Student: How does an antibody grip a surface where acidic side chains lie beside an exposed hydrophobic patch? That is the problem posed by the bacterial acyl carrier protein AcpXL.

The target sequence is: MPQPASAQIEEGVIDVLKNVSRRPIEPMLQSDLVADLGFDSLQVLEVIAELEDRFDISIPLNDVPATRTVAQVVAQVAALVEGRSSA

The starting antibody Fv is: VH: QVQLVQSGAEVKKPGASVKVSCKASGYTFTSKNIHWVRQAPGQGLEWMGWINPRSGNTNYAQKVQGRVTMTADTSTSTAYMDLRSLRSDDTAVYYCARRLGGYALGVWGQGTTVTVSS VL: DIVMTQTPLSLSVTPGQPASISCKSSQSLMYSDFVYLLYWYLQKPGQPPQLLIYEASNRASGVPDRFSGSGSGTDFTLKISRVEAEDVGIYYCMQRFQWPWTFGQGTKVEIK

Predicted starting complex, target first:
Amino acid sequence: MPQPASAQIEEGVIDVLKNVSRRPIEPMLQSDLVADLGFDSLQVLEVIAELEDRFDISIPLNDVPATRTVAQVVAQVAALVEGRSSA
Amino acid sequence: QVQLVQSGAEVKKPGASVKVSCKASGYTFTSKNIHWVRQAPGQGLEWMGWINPRSGNTNYAQKVQGRVTMTADTSTSTAYMDLRSLRSDDTAVYYCARRLGGYALGVWGQGTTVTVSS
Amino acid sequence: DIVMTQTPLSLSVTPGQPASISCKSSQSLMYSDFVYLLYWYLQKPGQPPQLLIYEASNRASGVPDRFSGSGSGTDFTLKISRVEAEDVGIYYCMQRFQWPWTFGQGTKVEIK
């Protein structure tokens, strides 16, 4: 059986976060991108763009609060991937 | 240095097709989507769609859906935009572009003028 | 789609005089406190667009300080404090708030 889609997406999100970060980080699902991981707005927008390219999705930023946990980012990406696949 | 270099100008008749190329250099071609944006004479910029060069997946603007095909050749680091059933209002300069970090589109090709006239 | 409306569509400016371009979006572009997903591009004659201003008010690298962006919500302004000959071209605002990314109609700036 294939790995659950959310687990694959979680790995991808964590990888993108580590690549955009200016410093070593260990993102946890409860980590807030800004408050806990120290991302500024330009880095958050870079993360979003990297996720769009990585997962073949278009993320409307009006649906993504500026302050989000890793888990919330994973959930948003998962919903968009499902919408693309099930259409 | 990151560059996008496009194919030369094209003159076409209504009903024909055009295929514009966009050769990328100075970065890993498969790491970023390639966007296509066009500009009709005296008009503003219009986003046409993107292609993911790694997967070949695309997202097209509704106005060109059904007439456009975007492809990528990773062996030559070249993206292509093929527009079919050309109409006079497809006369435009066609740009390929890539995002620059978190800045949105920041790297642009030089543009390809496509003229559709009888 | 978010509609971006620029005014004026054309400016003829004496060198050294200021210019001001307005951009209005059909809905708020606020991503967070003080972060608006509004971008300004300059397209010089015969050239592709180049980024001038990101996130409404920040100059891109290498952009002279005579260019400044301001605004919030749905109303944004690009100002050129002293227009120079090299500033001739078409200025576009663009929103990145939702797909598809959309541009204003453009404002052509000419030297008188």

Tutor: It has to cover nonpolar surface while finding partners for the carboxylates it takes out of water. Every structure and outcome here is a prediction, with no measured affinity behind it. Numbering is sequential along each chain rather than by an antibody scheme, and each step is compared with the template, the best design so far.

Student: What does heavy-chain p.Ser31His do in CDR-H1?

Tutor: It scores about level with the template, so serine stays. Serine only grazes target Glu50 and Asp53, and histidine only grazes Asp53, so the ring adds no firm contact.

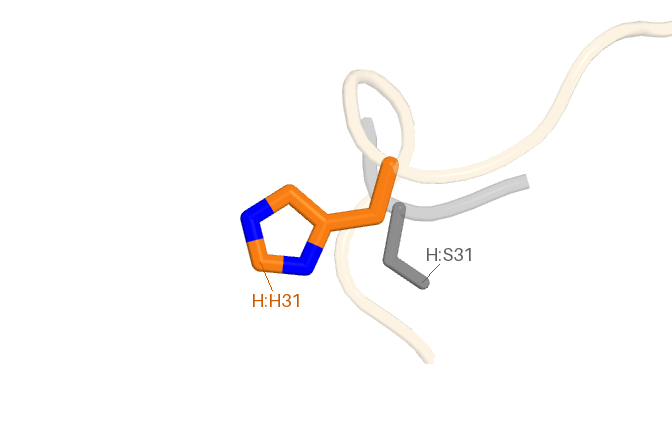
Heavy-chain p.Ser31His, with no target residue near enough to draw; close-ups show old side chains in gray, new ones in orange and target residues in blue. The close-ups each come from a single predicted structure, whose polar contacts are dashed; a bond that most other predictions lack is treated as absent in the text.

Student: And light-chain p.Phe34Asp, in CDR-L1?

Tutor: That variant is predicted to bind more tightly and becomes the template. Neither residue keeps a lasting contact with the target, so the contacts do not explain the gain.

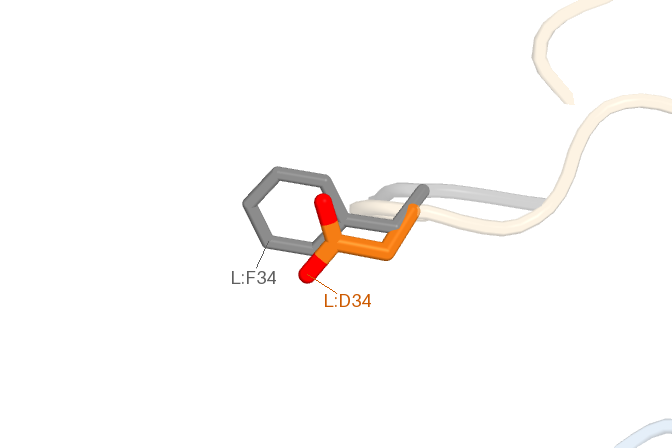
Light-chain p.Phe34Asp, with no target residue near enough to draw.

Student: What about heavy-chain p.Asn33Arg, in CDR-H1?

Tutor: It scores above the template and is carried forward. Asparagine hydrogen-bonds to target Asp53. Arginine forms a salt bridge there, rests against target Glu52 and hydrogen-bonds to the backbone of Ile57. Its charge and reach seem to outweigh the loss of heavy-chain Trp50 and Asn59 contacts around target Asp56 and Ser58.

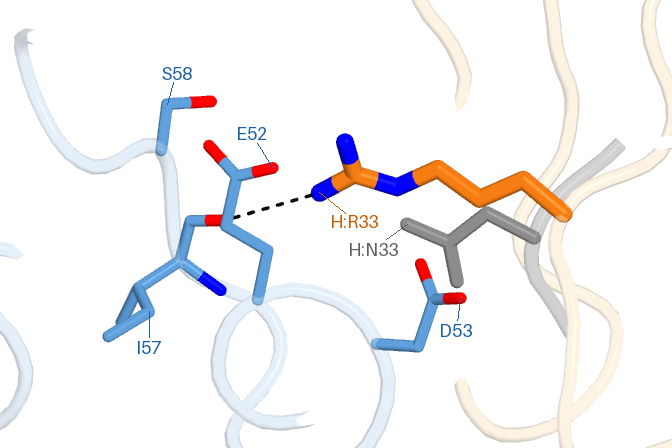
Heavy-chain p.Asn33Arg with target Glu52, Asp53, Ile57 and Ser58.

Student: How do light-chain p.Glu55Tyr and p.Phe97Asn fare together?

Tutor: The pair is predicted to bind more weakly and is dropped. In CDR-L2, tyrosine lies against target Leu42 and Leu45 but lacks glutamate's hydrogen bond to Ser41. In CDR-L3, asparagine gives up phenylalanine's packing against target Asn62 and merely brushes Leu61. Either substitution could be responsible.

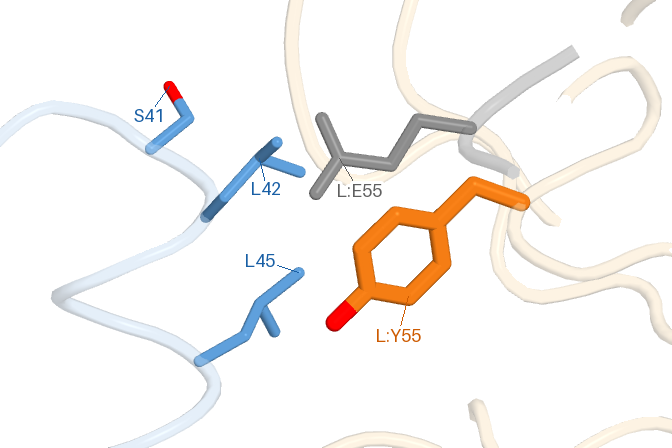
Light-chain p.Glu55Tyr with target Ser41, Leu42 and Leu45.

Student: What happens with light-chain p.Arg96Thr, in CDR-L3?

Tutor: It scores above the template and replaces it. By this step, arginine only skims target Leu45, Ala49 and Leu61, and threonine makes no persistent contact. Removing a bulky, charged group from nonpolar surroundings may be what helps. Heavy-chain Arg33 also gains a hydrogen bond from its backbone to target Asp53.

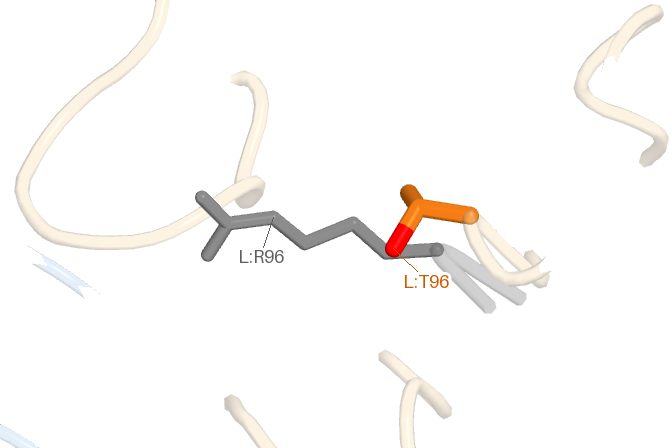
Light-chain p.Arg96Thr, with the old binder laid onto the new pose and no target residue near enough to draw.

Student: And heavy-chain p.Lys32Ile, in CDR-H1?

Tutor: Predicted binding is about the same, and lysine stays. Isoleucine loses the salt bridge to target Glu50 and hardly reaches Asp53, which suggests that this bridge is dispensable.

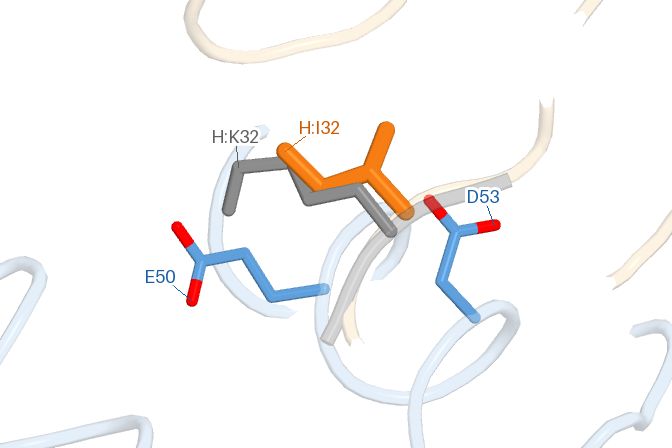
Heavy-chain p.Lys32Ile with target Glu50 and Asp53.

Student: In CDR-H3, what does heavy-chain p.Gly101Glu do?

Tutor: It scores below the template and is set aside. Glycine sits lightly against target Glu46, Ala49 and Glu50, whereas glutamate just brushes Glu46. Adding a carboxylate near that acidic stretch is probably unfavorable, even though heavy-chain Arg99 and Gly102 gain polar contacts with target Glu46.

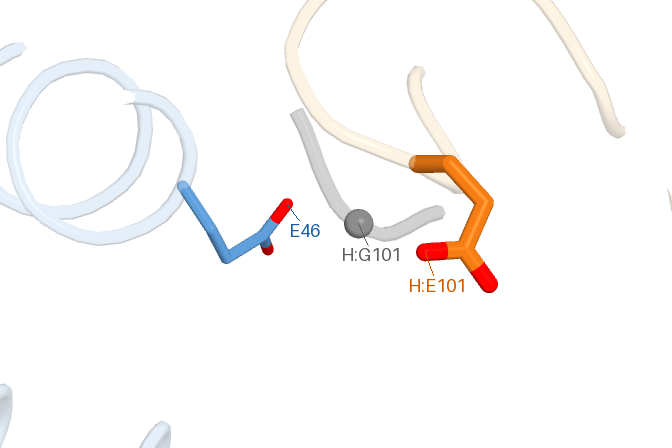
Heavy-chain p.Gly101Glu with target Glu46.

Student: What about light-chain p.Tyr31Phe with light-chain p.Trp99Glu?

Tutor: This variant is predicted to bind more tightly, and both substitutions enter the template. In CDR-L1, the outgoing tyrosine packs only against target Leu61, while phenylalanine nestles among Val44, Leu45, Ile48, Leu61 and Val64. A ring without a hydroxyl plausibly suits that hydrophobic patch. Neither residue at position 99 in CDR-L3 holds a stable target contact here, but the substitutions come together, so neither can take the credit alone.

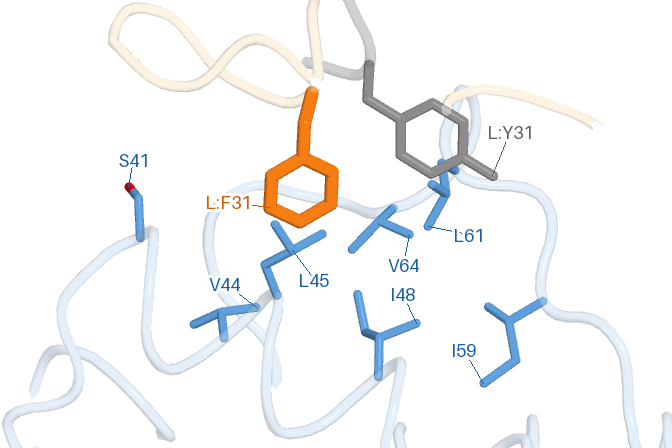
Light-chain p.Tyr31Phe with target residues including Val44, Leu45, Ile48, Leu61 and Val64.

Student: How does heavy-chain p.Lys32Asp compare?

Tutor: It is predicted to bind more weakly, so lysine remains. Aspartate puts a negative charge near target Asp53, and both this position and heavy-chain Arg99 lose their salt bridges to target Glu50. Since isoleucine is tolerated, repulsion and the disturbance of Arg99 are likelier causes than the missing lysine.

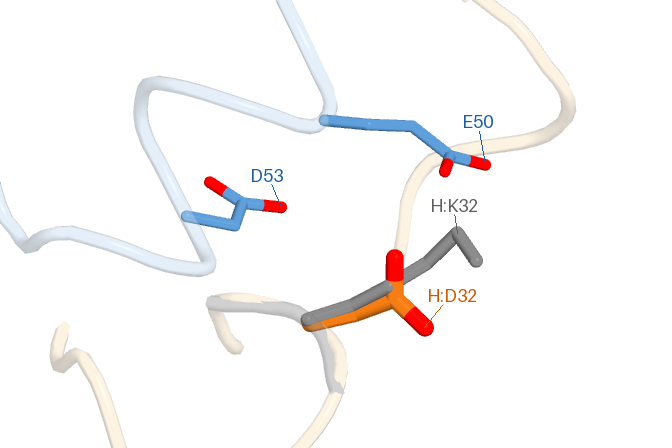
Heavy-chain p.Lys32Asp with target Glu50 and Asp53.

Student: And light-chain p.Thr96Asp?

Tutor: That scores below the template, which keeps threonine. Both residues only graze target Leu61, but with aspartate, light-chain Leu37 stops packing there, and heavy-chain Arg99 loses contacts with target Ala49 and Glu50. As threonine also outranks arginine, the position seems to prefer something small and uncharged.

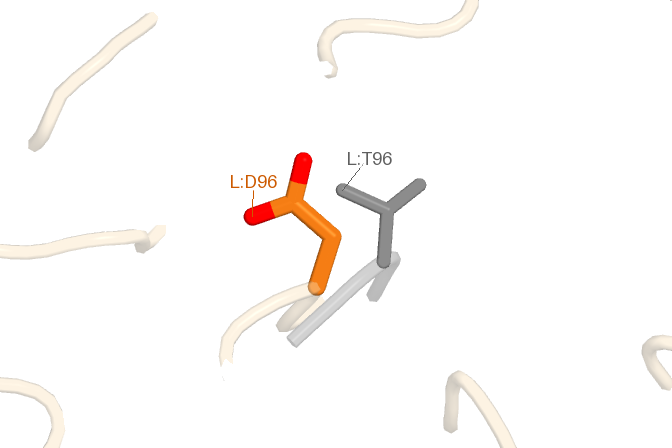
Light-chain p.Thr96Asp, with no target residue near enough to draw.

Student: What does heavy-chain p.Gly102Ala do in CDR-H3?

Tutor: It roughly ties with the template and is not kept. Glycine skims target Glu46 and Ala49, while alanine packs against Leu45 and Glu46. That gain may be offset as heavy-chain Arg33 and Arg99 lose hydrogen bonds to the target backbone.

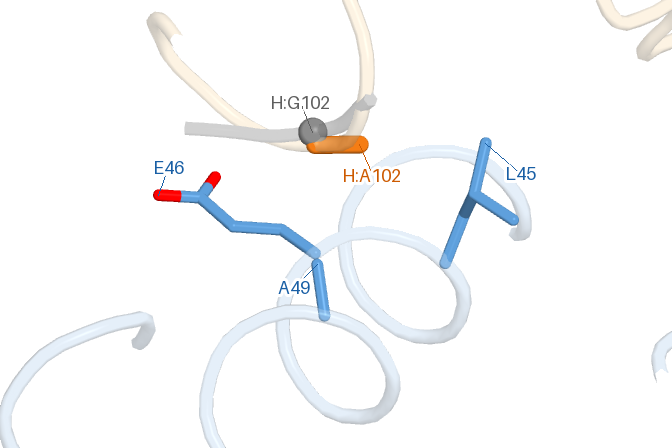
Heavy-chain p.Gly102Ala with target Leu45, Glu46 and Ala49.

Student: And light-chain p.Phe97Tyr?

Tutor: Predicted binding hardly changes, so phenylalanine stays. It rests on target Leu61 and Asn62, which tyrosine touches more lightly. The hydroxyl brings no evident benefit.

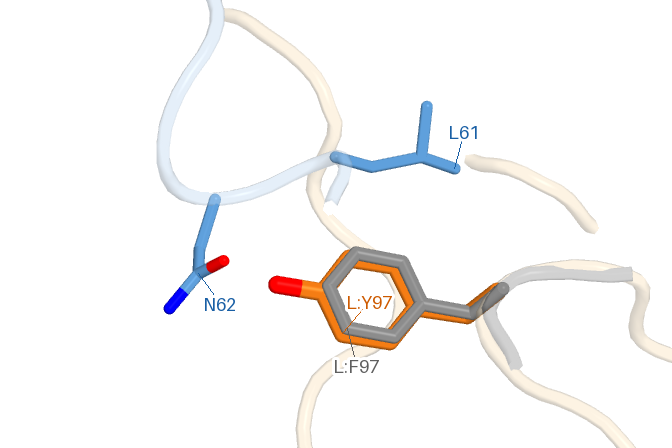
Light-chain p.Phe97Tyr with target Leu61 and Asn62.

Student: What about heavy-chain p.Tyr103Val together with light-chain p.Ser32Ile?

Tutor: The pair scores far below the template and is discarded. In CDR-H3, tyrosine lies across target Leu45, Ala49, Glu52 and Leu61 and hydrogen-bonds to Glu52; valine retains only Leu45. In CDR-L1, isoleucine packs against target Ser41 and Val64, where serine just brushes Ser41. The missing tyrosine looks the likelier cause, though this step cannot separate them.

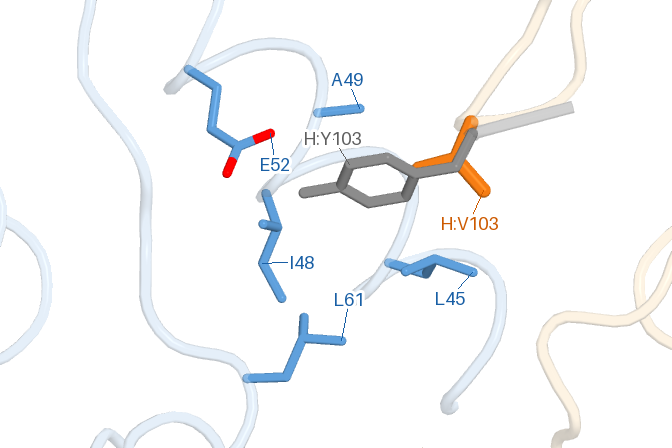
Heavy-chain p.Tyr103Val with target Leu45, Ile48, Ala49, Glu52 and Leu61.

Student: How does heavy-chain p.Gly101His fare?

Tutor: It scores on a par with the template, and glycine remains. Of glycine's light contacts, histidine keeps only target Glu46. A larger side chain evidently fits, which suggests that glutamate's problem here is its charge.

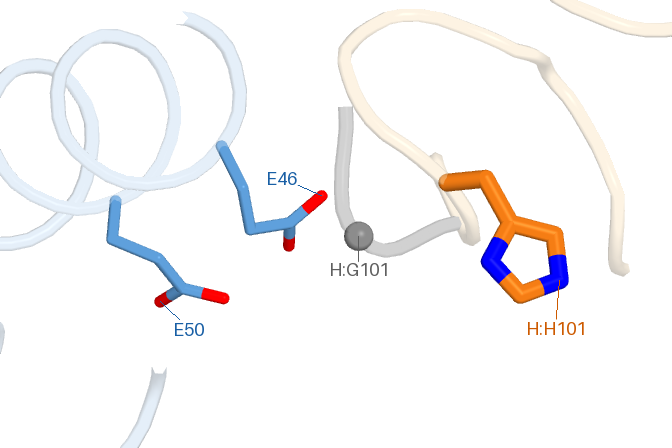
Heavy-chain p.Gly101His with target Glu46 and Glu50.

Student: And heavy-chain p.Lys32Tyr?

Tutor: It is predicted to bind about as tightly, leaving the template unchanged. Tyrosine trades the salt bridge for glancing contact with target Glu50 and Asp53. As with isoleucine, a neutral replacement is tolerated.

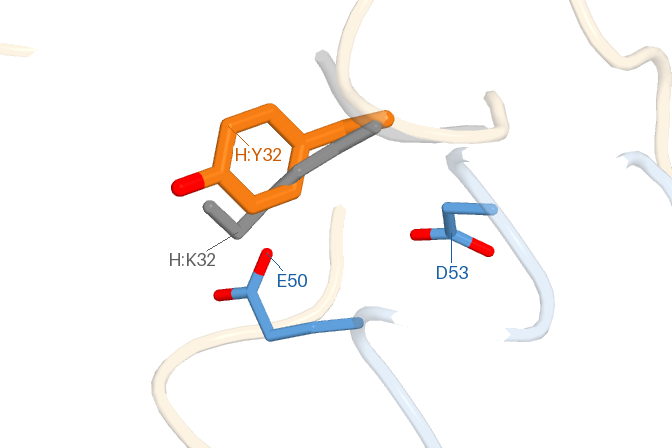
Heavy-chain p.Lys32Tyr with target Glu50 and Asp53.

Student: What happens with heavy-chain p.Gly102Pro and p.Tyr103Leu combined?

Tutor: The variant is predicted to bind more weakly, and neither is kept. Proline adds packing against target Leu45 and Glu46, but leucine only skims Leu45 and Ala49 and cannot supply tyrosine's hydrogen bond to Glu52. Those lost contacts may explain it, although proline also constrains the backbone.

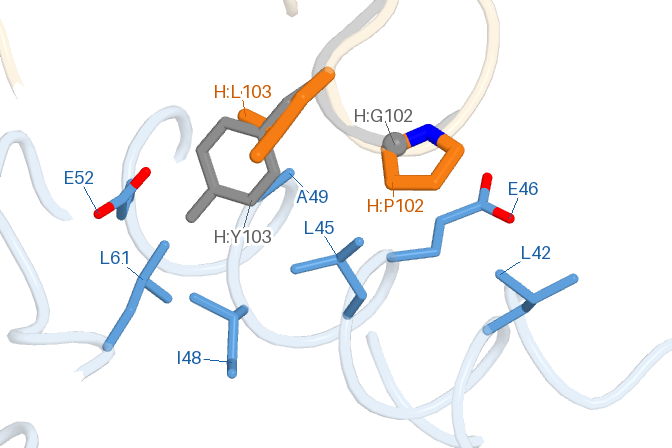
Heavy-chain p.Gly102Pro and p.Tyr103Leu with target residues including Leu45, Glu46, Ala49, Glu52 and Leu61.

Student: And heavy-chain p.Tyr103Gly alone?

Tutor: It scores far below the template, so tyrosine stays. Glycine holds none of the ring's contacts. Heavy-chain Arg99 also trades its salt bridge with target Glu50 for one with Glu52, and light-chain Phe31 loses target Val44. This isolates the importance of the tyrosine, which may also help position its neighbors.

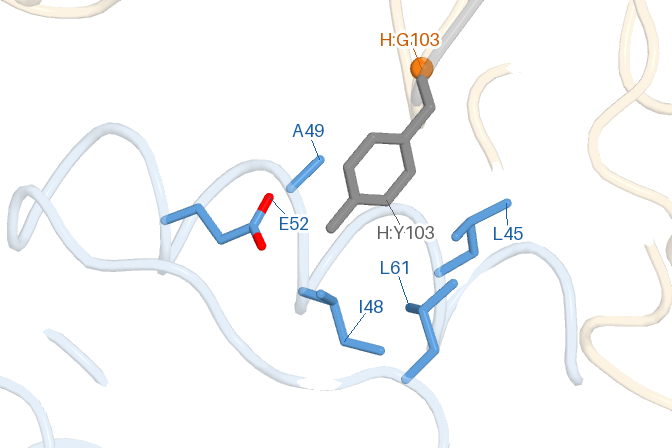
Heavy-chain p.Tyr103Gly with target Leu45, Ile48, Ala49, Glu52 and Leu61.

Student: Which design ranks highest overall?

Tutor: The one carrying heavy-chain p.Asn33Arg and light-chain p.Tyr31Phe, p.Phe34Asp, p.Arg96Thr and p.Trp99Glu. It scores far above the start, and its interface is predicted with confidence.

Its sequence is: VH: QVQLVQSGAEVKKPGASVKVSCKASGYTFTSKRIHWVRQAPGQGLEWMGWINPRSGNTNYAQKVQGRVTMTADTSTSTAYMDLRSLRSDDTAVYYCARRLGGYALGVWGQGTTVTVSS VL: DIVMTQTPLSLSVTPGQPASISCKSSQSLMFSDDVYLLYWYLQKPGQPPQLLIYEASNRASGVPDRFSGSGSGTDFTLKISRVEAEDVGIYYCMQTFQEPWTFGQGTKVEIK

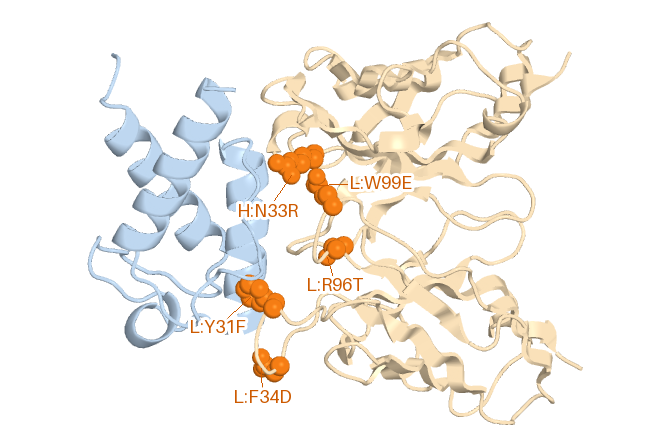
The whole final complex, with the target in pale blue, the binder in pale orange and side chains that differ from the start as orange spheres.

Student: So what does this target want from a binder?

Tutor: The predictions favor arginines at heavy-chain 33 and 99, both pairing with target Asp53 and the latter also with Glu50. Small polar side chains, heavy-chain Asn52, Ser55 and Asn57, hydrogen-bond to target Asp56, though no step varies them. Heavy-chain Tyr103 spans the acidic and hydrophobic surfaces, which appears to call for a large ring that can hydrogen-bond. Nonpolar light-chain Phe31, Leu37 and Phe97 cover the patch around target Leu45 and Leu61, with a small neutral residue favored at light-chain 96.

The predictions disfavor shrinking heavy-chain Tyr103 and placing acids at heavy-chain 32 or 101 or light-chain 96. Acids are accommodated at light-chain 34 and 99, where they make no lasting contact with the target.